Side-chain changes in a minibinder against a DUF2384 domain protein

The target was a DUF2384 domain-containing protein from Cytophagaceae, and the sequence used may represent just one domain of it.

Target sequence: MILVCESEQAEGATVSASLPRTNPRSLLQVVSRYREILTSVTQRAAQEDAPTVASFLGLSLTNYYTKRRGELPFTYADVTRLTHRYGTEQERADLQRFFQVRDGLYSWLQNSPIPLVRFRRLLGLQHYRDFSRRGQHPDTWRLYDLEKIGQFLAQVGQV

The binder was a 65-residue miniprotein with three helices.

Starting binder sequence: DEEEEEEEREDQRFLRYLGRLLRERRRISLAELERLFRLTFAGRSPREYRRKYREFQAIVRRARQ

Structure prediction before any mutation:
Amino acid sequence: MILVCESEQAEGATVSASLPRTNPRSLLQVVSRYREILTSVTQRAAQEDAPTVASFLGLSLTNYYTKRRGELPFTYADVTRLTHRYGTEQERADLQRFFQVRDGLYSWLQNSPIPLVRFRRLLGLQHYRDFSRRGQHPDTWRLYDLEKIGQFLAQVGQV
Amino acid sequence: DEEEEEEEREDQRFLRYLGRLLRERRRISLAELERLFRLTFAGRSPREYRRKYREFQAIVRRARQ
């Protein structure tokens, strides 16, 4: 309610970090979709010769198997490469939407009425610089971070 | 201490936002406003939380005159 009402501002000129009509559901939806894409493209890749996939990703065979077992996460770069090779057109488009939302999130939080310190504490970050780095280097957002923020914003929006 | 000053400015902006909601949004209940306050200041020290809560109470009193 409150954040949705206050964050539904005019959709004017594009800003480098802008989000299309951002709300808590939009953030959680793109995170959920990212996980679906990751699942689909990794399953398709697993049907191909493992050394071939590892070489394509620039990984050692050992590191590729470690990631496939879930013991190490695939990076955003890994998922982008997997989706380019094994994804559908829709999956590639949805992945780009995820990155657009991720890349604009810090600016959106700065413009929200909620103090930034609340989000820093939500993510367990002790120093402001560790949090603000997400604005300059959006690839430092962990997927888990995005989910936590989306869940918190959904709680706030139910008010 | 630039960070502490910035955090205090952000807190005051939020409290002013709550005051605006109470004055301009006839559909928000006091309970909903209190819930937003609690979610926003969750995790602050007890002393800091109580200080902010007193400021919030002053906003509510002013709006109910």

The site centred on the target's loop from Ser112 to Pro115, the following helix bearing Leu116, Val117, Arg118 and Arg121, and the C-terminal residues Gln155, Val156 and Val159. At the start, the binder's first helix lay along that loop and also reached the target's Ile2. Its second helix covered the target's C-terminus, and the loop after it approached the target's arginines. Each variant was built on the best design so far, the current lead, and compared with it. All structures and binding effects here are computed predictions, not experimental findings.

1. The first change was Glu10Gln, in the binder's first helix, where the glutamate rested against the target's Pro115 and Leu116 and hydrogen-bonded to the Leu116 backbone. Compared with the starting design, it was predicted to enhance affinity, and the variant became the current lead. Glutamine kept all of these contacts, although the salt bridge from the binder's Glu7 to the target's Arg120 disappeared. A neutral amide probably pays less than a carboxylate to shed water beside nonpolar side chains, while still reaching the backbone.

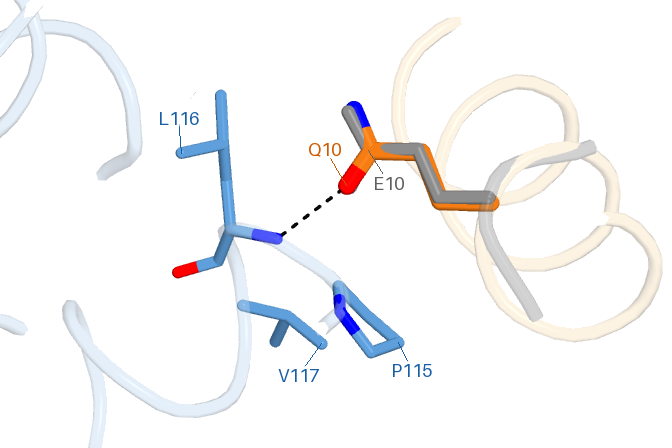
Glu10Gln beside the target's Pro115, Leu116 and Val117, with the old side chain in gray, the new one in orange and target residues in blue. Only one of the repeated predictions is pictured each time, with dashes for its possible hydrogen bonds; the description keeps to bonds found in a majority of the models.

2. Glu7Leu, Arg35Met and Gly43Ala came together. The binder's Glu7 lay against the target's Val117, Arg35 in the second helix grazed Gln155, and the backbone of Gly43 hydrogen-bonded to Arg121. Judged against the current lead, the variant's predicted hold on the target was far looser, and it was dropped. The binder could no longer be placed reliably. Alanine may have strained a loop that relied on glycine's backbone freedom, but none of the three changes could be singled out.

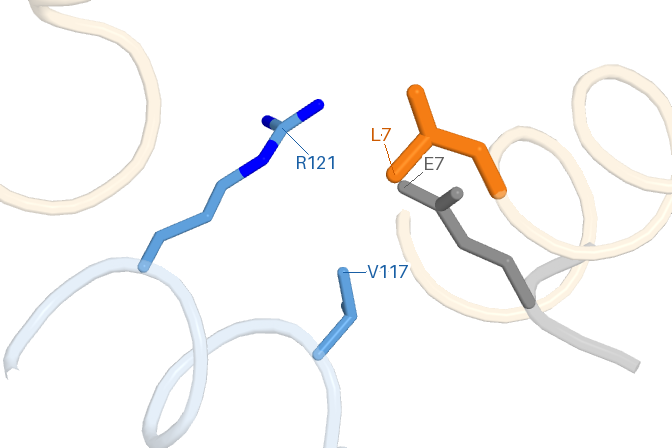
Glu7Leu with the target's Val117 and Arg121.

3. Arg44His altered the binder's loop after the second helix, where the arginine only brushed the target's Val117 and Arg121. Swapped into the current lead, it severely impaired predicted binding and was not kept. No dependable binding mode emerged. Such slight contacts did not explain so large a loss; perhaps the arginine helped to shape the binder's own loop.

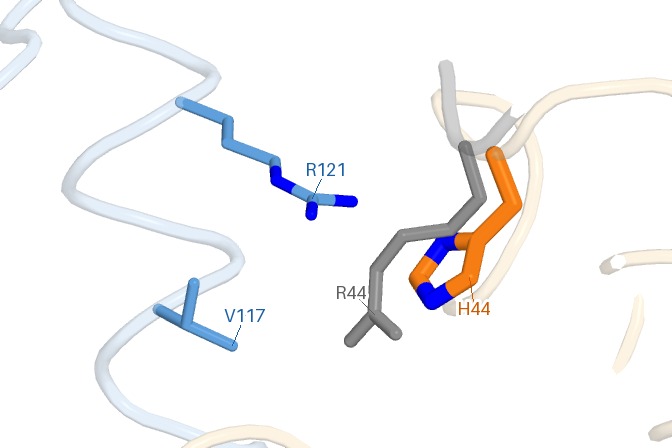
Arg44His with the target's Val117 and Arg121.

4. Arg27Met fell in the loop between the binder's first two helices, at a position with no persistent target contact. Relative to the current lead, the variant was expected to bind about the same, so the lead stood. The binder shifted somewhat on the target, but methionine found no partner either, which suggested that the charge here mattered little.

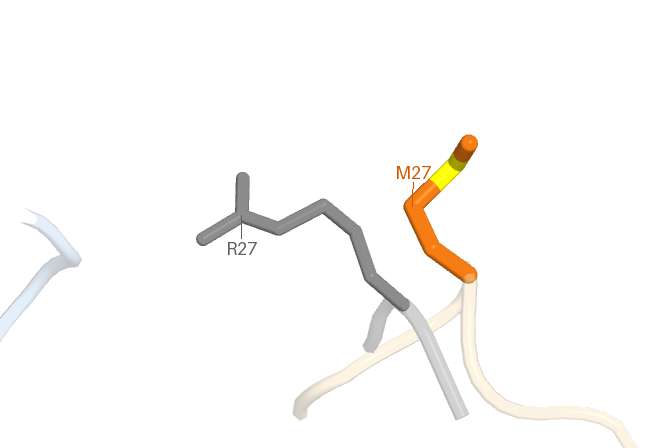
Arg27Met, with no target residue near enough to be drawn.

5. Leu36Trp changed a residue of the binder's second helix that nestled against the target's Leu3 and Val156. The model suggested that it left affinity far lower than before, and leucine stayed. The position of the binder became uncertain, leaving no new contacts to interpret. Most likely the rigid indole was too large for a space that leucine already filled.

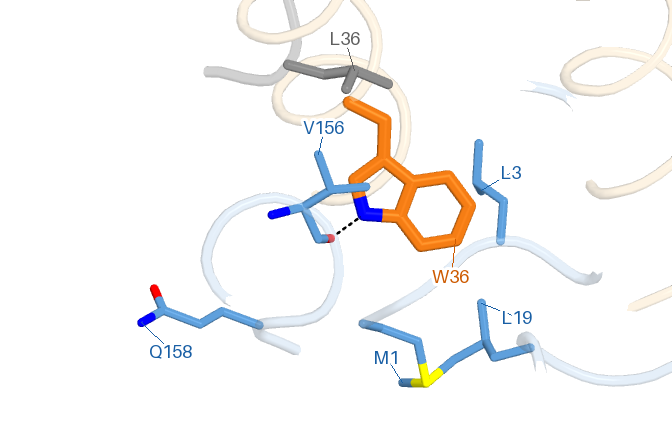
Leu36Trp among the target's Met1, Leu3, Leu19, Val156 and Gln158.

6. Leu39Ile lay one turn further along that helix. The leucine side chain met the target's Gln155 and Val156, and its backbone hydrogen-bonded to Arg118. Compared with the current lead, the change was predicted to reduce affinity sharply, and it was discarded. Isoleucine kept the Arg118 bond and the Val156 contact but traded Gln155 for Phe152, and the bond between the binder's Gly43 and the target's Arg121 was lost. Since the two residues are isomers, shape was the likely issue: branching next to the backbone may have unsettled the end of the helix.

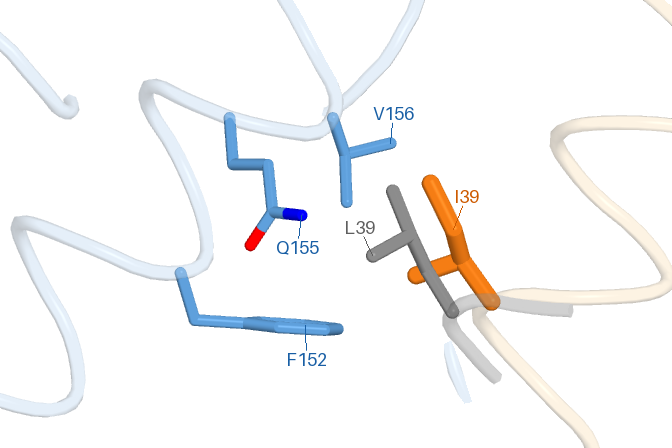
Leu39Ile with the target's Phe152, Gln155 and Val156.

7. Gln10Ile, Asp11Tyr and Phe14Leu remodelled the face of the binder's first helix. Gln10 touched the target's Pro115 and Leu116 and bonded to the Leu116 backbone, Asp11 skimmed Pro115, and Phe14 sat against that same proline. The variant's computed grip was much looser than the current lead's, and it went no further. The model could not settle on a complex. Isoleucine cannot make a side-chain hydrogen bond and leucine offers a proline no aromatic face, but either loss, or the bulk of the tyrosine, could have been responsible.

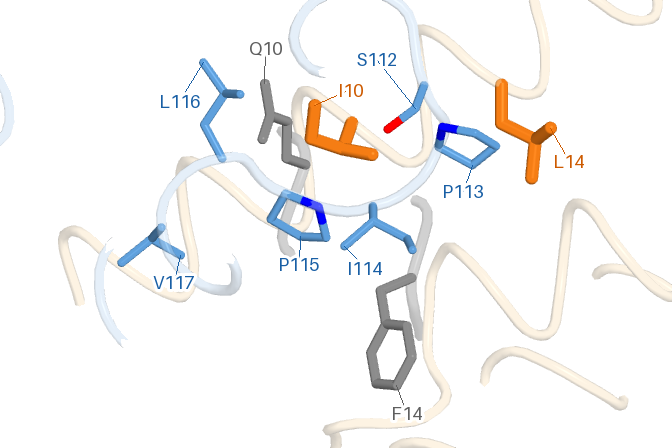
Gln10Ile and Phe14Leu along the target's Ser112 to Val117.

8. Arg26Pro and Arg27Gly, in the loop between the binder's first two helices, were combined with Ala58Glu in its third helix. None of the original residues had a lasting contact with the target. Introduced into the current lead, the changes did not appreciably alter predicted binding and were not adopted. The replacements also stayed clear of the target, which probably explained why such different chemistry was tolerated.

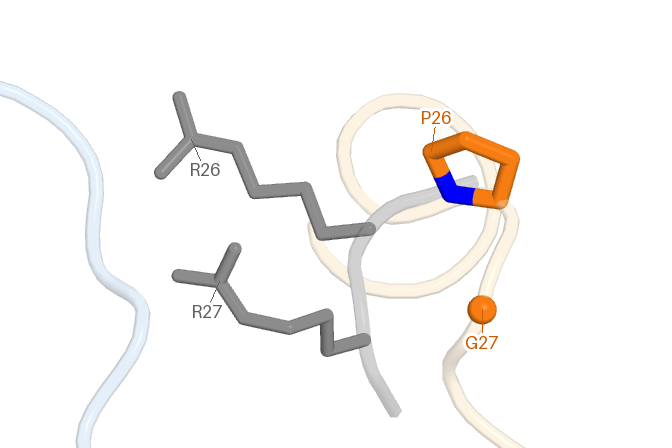
Arg27Gly and Arg26Pro, with the old binder superposed on the new pose and no target residue within drawing range.

9. Thr40Val came near the end of the binder's second helix, where threonine leaned on the target's Pro115. Relative to the current lead, the variant was predicted to bind better, and it became the new lead. Valine retained Pro115 and added a contact with Ile114. It has almost the same shape as threonine, with a methyl in place of the hydroxyl, so the gain plausibly came from removing a polar group from a nonpolar patch without disturbing the fit.

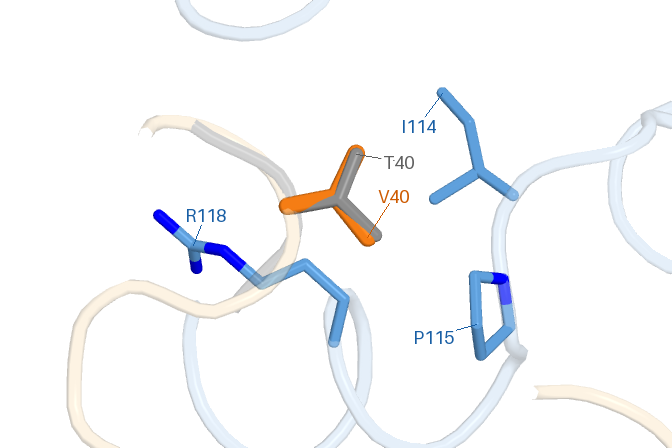
Thr40Val with the target's Ile114, Pro115 and Arg118.

10. Arg26Pro was then tried alone, replacing a binder loop residue that made no regular contact with the target. The model suggested that affinity stayed about where it was, and the lead was unchanged. Proline made no contact either, and the loop apparently accommodated its restricted backbone.

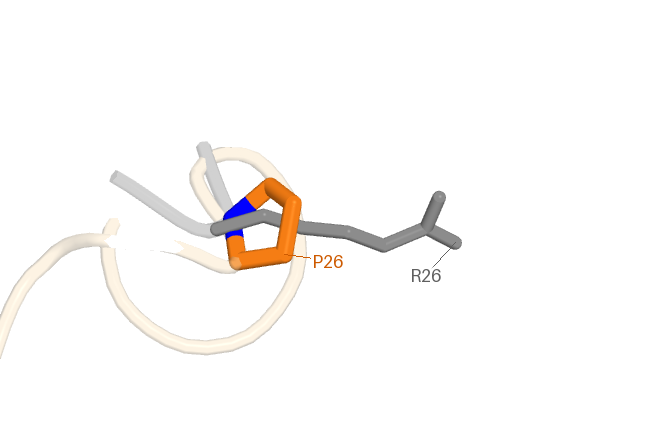
Arg26Pro, with the old binder overlaid on the new pose and no target residue close enough to show.

11. Ile28Met lay in the same binder loop, where isoleucine only just reached the target's Ile2. Compared with the current lead, it was predicted to preserve affinity, and it was not carried forward. Methionine made fuller contact with Ile2, and the binder's Arg35 gained a contact with the target's Val159. These additions at the rim of the site were seemingly too peripheral to count.

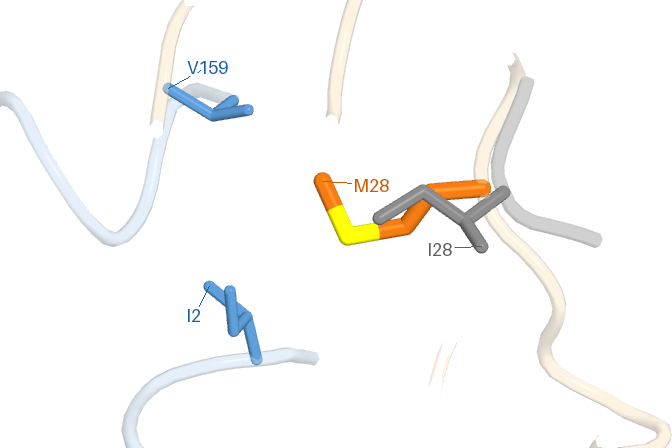
Ile28Met with the target's Ile2 and Val159.

12. Leu22Ala trimmed a residue late in the binder's first helix that did not consistently touch the target. Judged against the current lead, the modelled hold was neither firmer nor looser, and leucine was retained. Alanine was also out of contact, and as a good helix former it presumably kept the local structure.

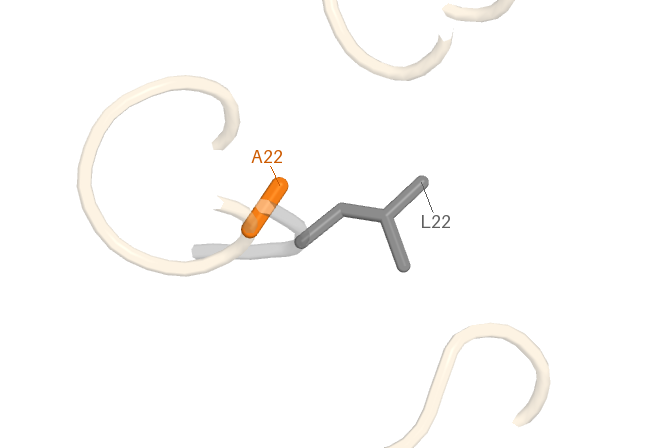
Leu22Ala, with no target residue nearby to draw.

13. Tyr17Leu replaced a residue of the binder's first helix that lay against the target's Pro113 and hydrogen-bonded to the backbone of Ile2. Swapped into the current lead, it impaired predicted binding and was set aside. Leucine still touched Pro113, but the hydrogen bond was gone and the binder moved on the target. The position seemed to prefer an aromatic ring against the proline, a polar group able to reach target backbone, or both.

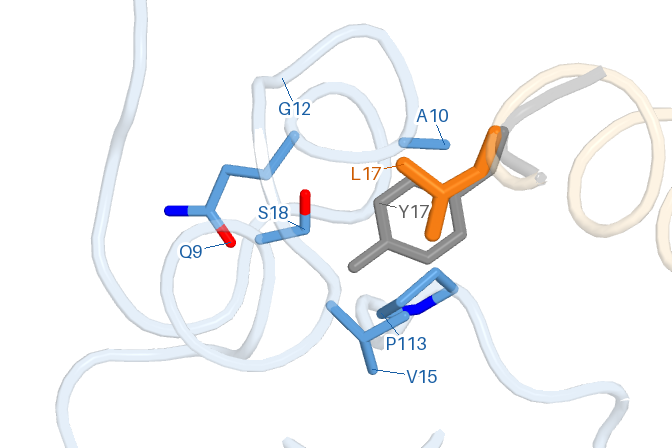
Tyr17Leu, with the old binder superposed on the new pose, near target residues including Val15, Ser18 and Pro113.

14. Glu3Lys, Tyr17Trp and Arg35Trp were made together. The binder's Glu3 glanced off the target's Tyr128, Tyr17 had its Pro113 contact and Ile2 bond, and Arg35 hydrogen-bonded to the backbones of Gln155 and Gln158. Relative to the current lead, the variant was expected to bind about equally well, and the lead stood. Lys3 remained marginal. Trp17 touched the target's Ala17, Leu19 and Pro113 and bonded to the Ala17 backbone, while Trp35 lay against Gln155 and Val159. As the binder shifted, its Phe14 gained the target's Ile114, its Leu39 exchanged Gln155 and Val156 for Phe152, and its Glu7 left Val117. Gains and losses may have cancelled, though the individual effects could not be separated.

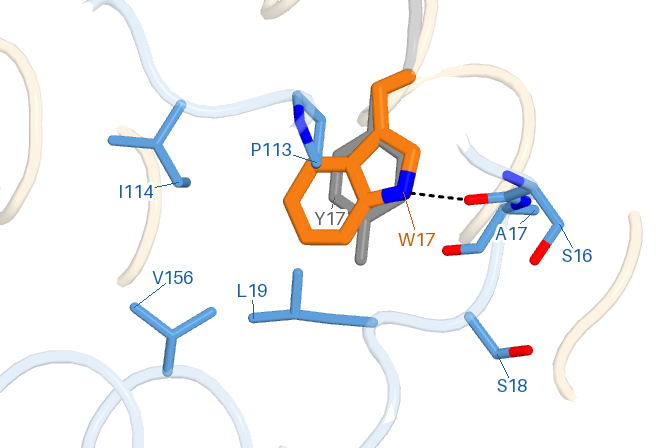
Tyr17Trp, with the old binder overlaid on the new pose, near target residues including Ala17, Leu19 and Pro113.

15. Glu32Asp shortened a side chain in the binder's second helix that rested on the target's Val159. The model put affinity at about its previous level, and glutamate stayed. Aspartate kept both the charge and the Val159 contact, so the extra length was apparently unnecessary.

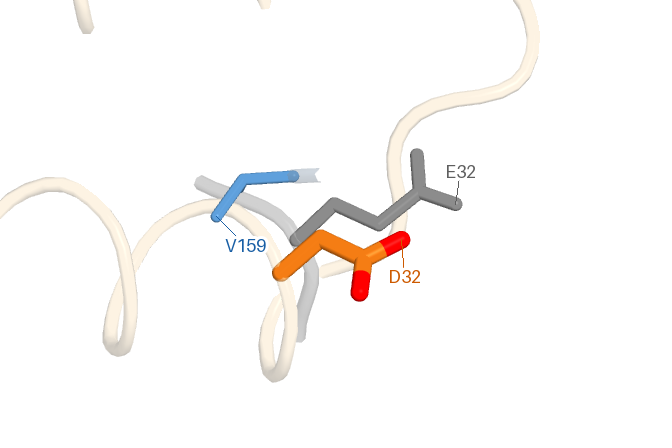
Glu32Asp with the target's Val159.

16. Asp1Ser, Glu7Gln and Leu30Arg came as a set. In the current lead, the binder's Glu7 touched the target's Val117 and had recovered its salt bridge to Arg120, whereas Asp1 at the N-terminus and Leu30 in the second helix had no stable target contact. The set was predicted to enhance affinity, and all three changes passed into the new lead. Gln7 kept Val117 without the salt bridge, and Ser1 and Arg30 remained off the interface. A neutral amide may have suited Val117, but the other two changes could have acted through the binder's fold or overall charge, so the credit was the group's.

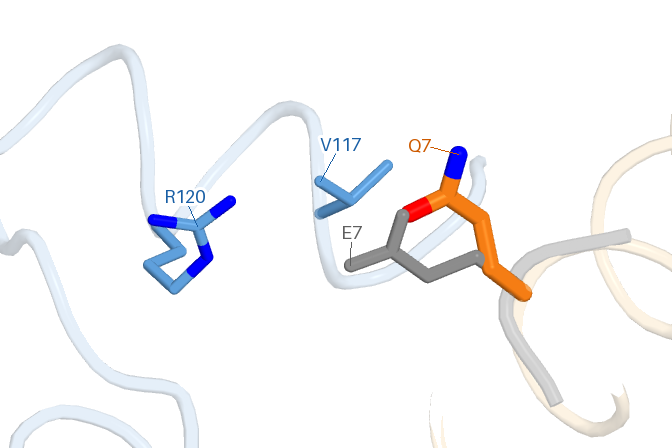
Glu7Gln with the target's Val117 and Arg120.

17. Arg44Thr returned to the loop after the binder's second helix, where arginine now just skimmed the target's Val117. Judged against the current lead, the predicted hold was far looser, and the change was rejected. Threonine made only a faint contact with the target's Arg121, and the binder's Gly43 lost its bond to that residue. With histidine also having fared badly, the long, charged arginine may have supported this loop in a way its target contacts did not reveal.

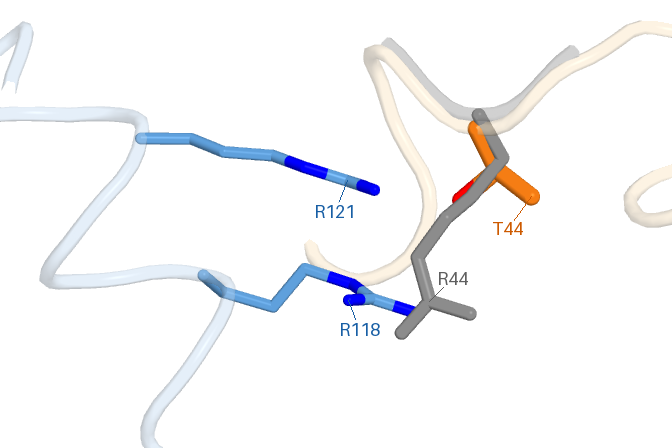
Arg44Thr, with the old binder superposed on the new pose, beside the target's Arg118 and Arg121.

18. Ser29Thr, just before the binder's second helix, was combined with Arg47Gly and Ala58Glu in its third. None of these positions steadily engaged the target. Placed in the current lead, the changes left computed binding essentially unaltered and were not retained. The new residues were likewise out of contact, consistent with the third helix serving mainly as scaffold.

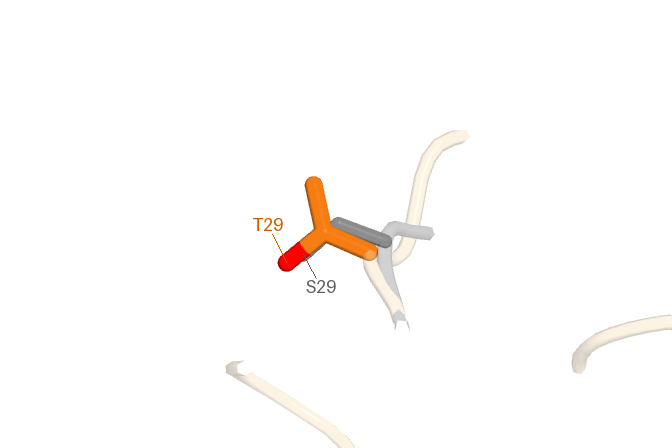
Ser29Thr, with no target residue close enough to be drawn.

19. Arg26Pro was tested again on the updated lead, in which this binder loop residue still had no sustained target contact. The variant was predicted to bind about the same, and arginine stayed. Proline remained away from the target. The bond from the binder's Gly43 to the target's Arg121 vanished without a clear penalty, so its loss alone probably did not account for the Leu39Ile and Arg44Thr results.

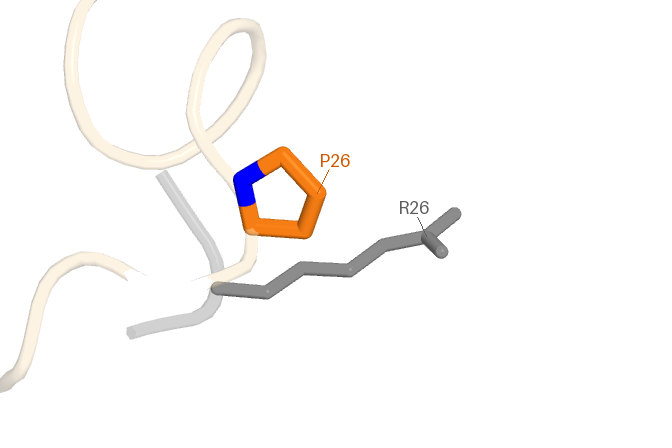
Arg26Pro, with no target residue in drawing range.

The best design overall was variant 16, carrying Asp1Ser, Glu7Gln, Glu10Gln, Leu30Arg and Thr40Val. It was predicted to bind far better than the starting design, and its interface was modelled with confidence.

Final binder sequence: SEEEEEQERQDQRFLRYLGRLLRERRRISRAELERLFRLVFAGRSPREYRRKYREFQAIVRRARQ

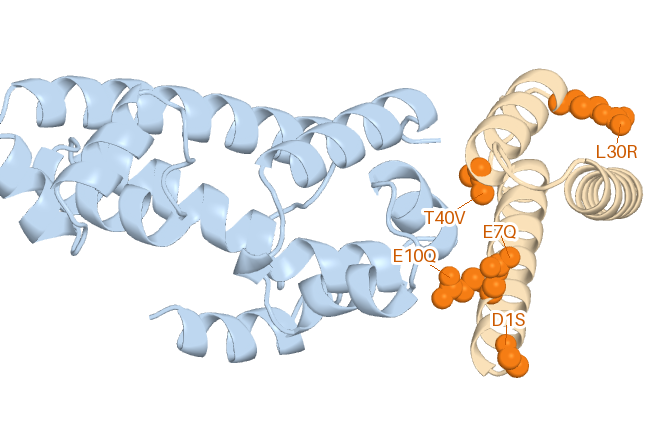
The whole final complex, with the target in pale blue, the binder in pale orange and the side chains that differ from the start as orange spheres.

For this target, the predictions favored closely fitted nonpolar contacts bordered by hydrogen bonds to the target's backbone. On the binder's first helix, that meant a neutral amide at position 10, against the target's Pro115 and Leu116, and an aromatic residue rather than leucine at 17, against Pro113. In the final model the binder's Phe14 covered both prolines, Gln7 met Val117 and Arg13 bonded to the backbones of Gln110 and Ser112, though none of these three was tested alone.

On the binder's second helix, the predictions favored leucine at 36, against the target's Val156 and Val159, leucine at 39, against Gln155 and Val156, and valine over threonine at 40, against Ile114 and Pro115. The following loop was best left with Gly43, changed only in combination, and Arg44. The things to avoid were extra bulk at 36, branching near the backbone at 39, shorter uncharged residues at 44, and wholesale replacement of the residues facing Pro115. The tested positions in the loop between the first two helices and in the third helix tolerated change but offered no predicted gain.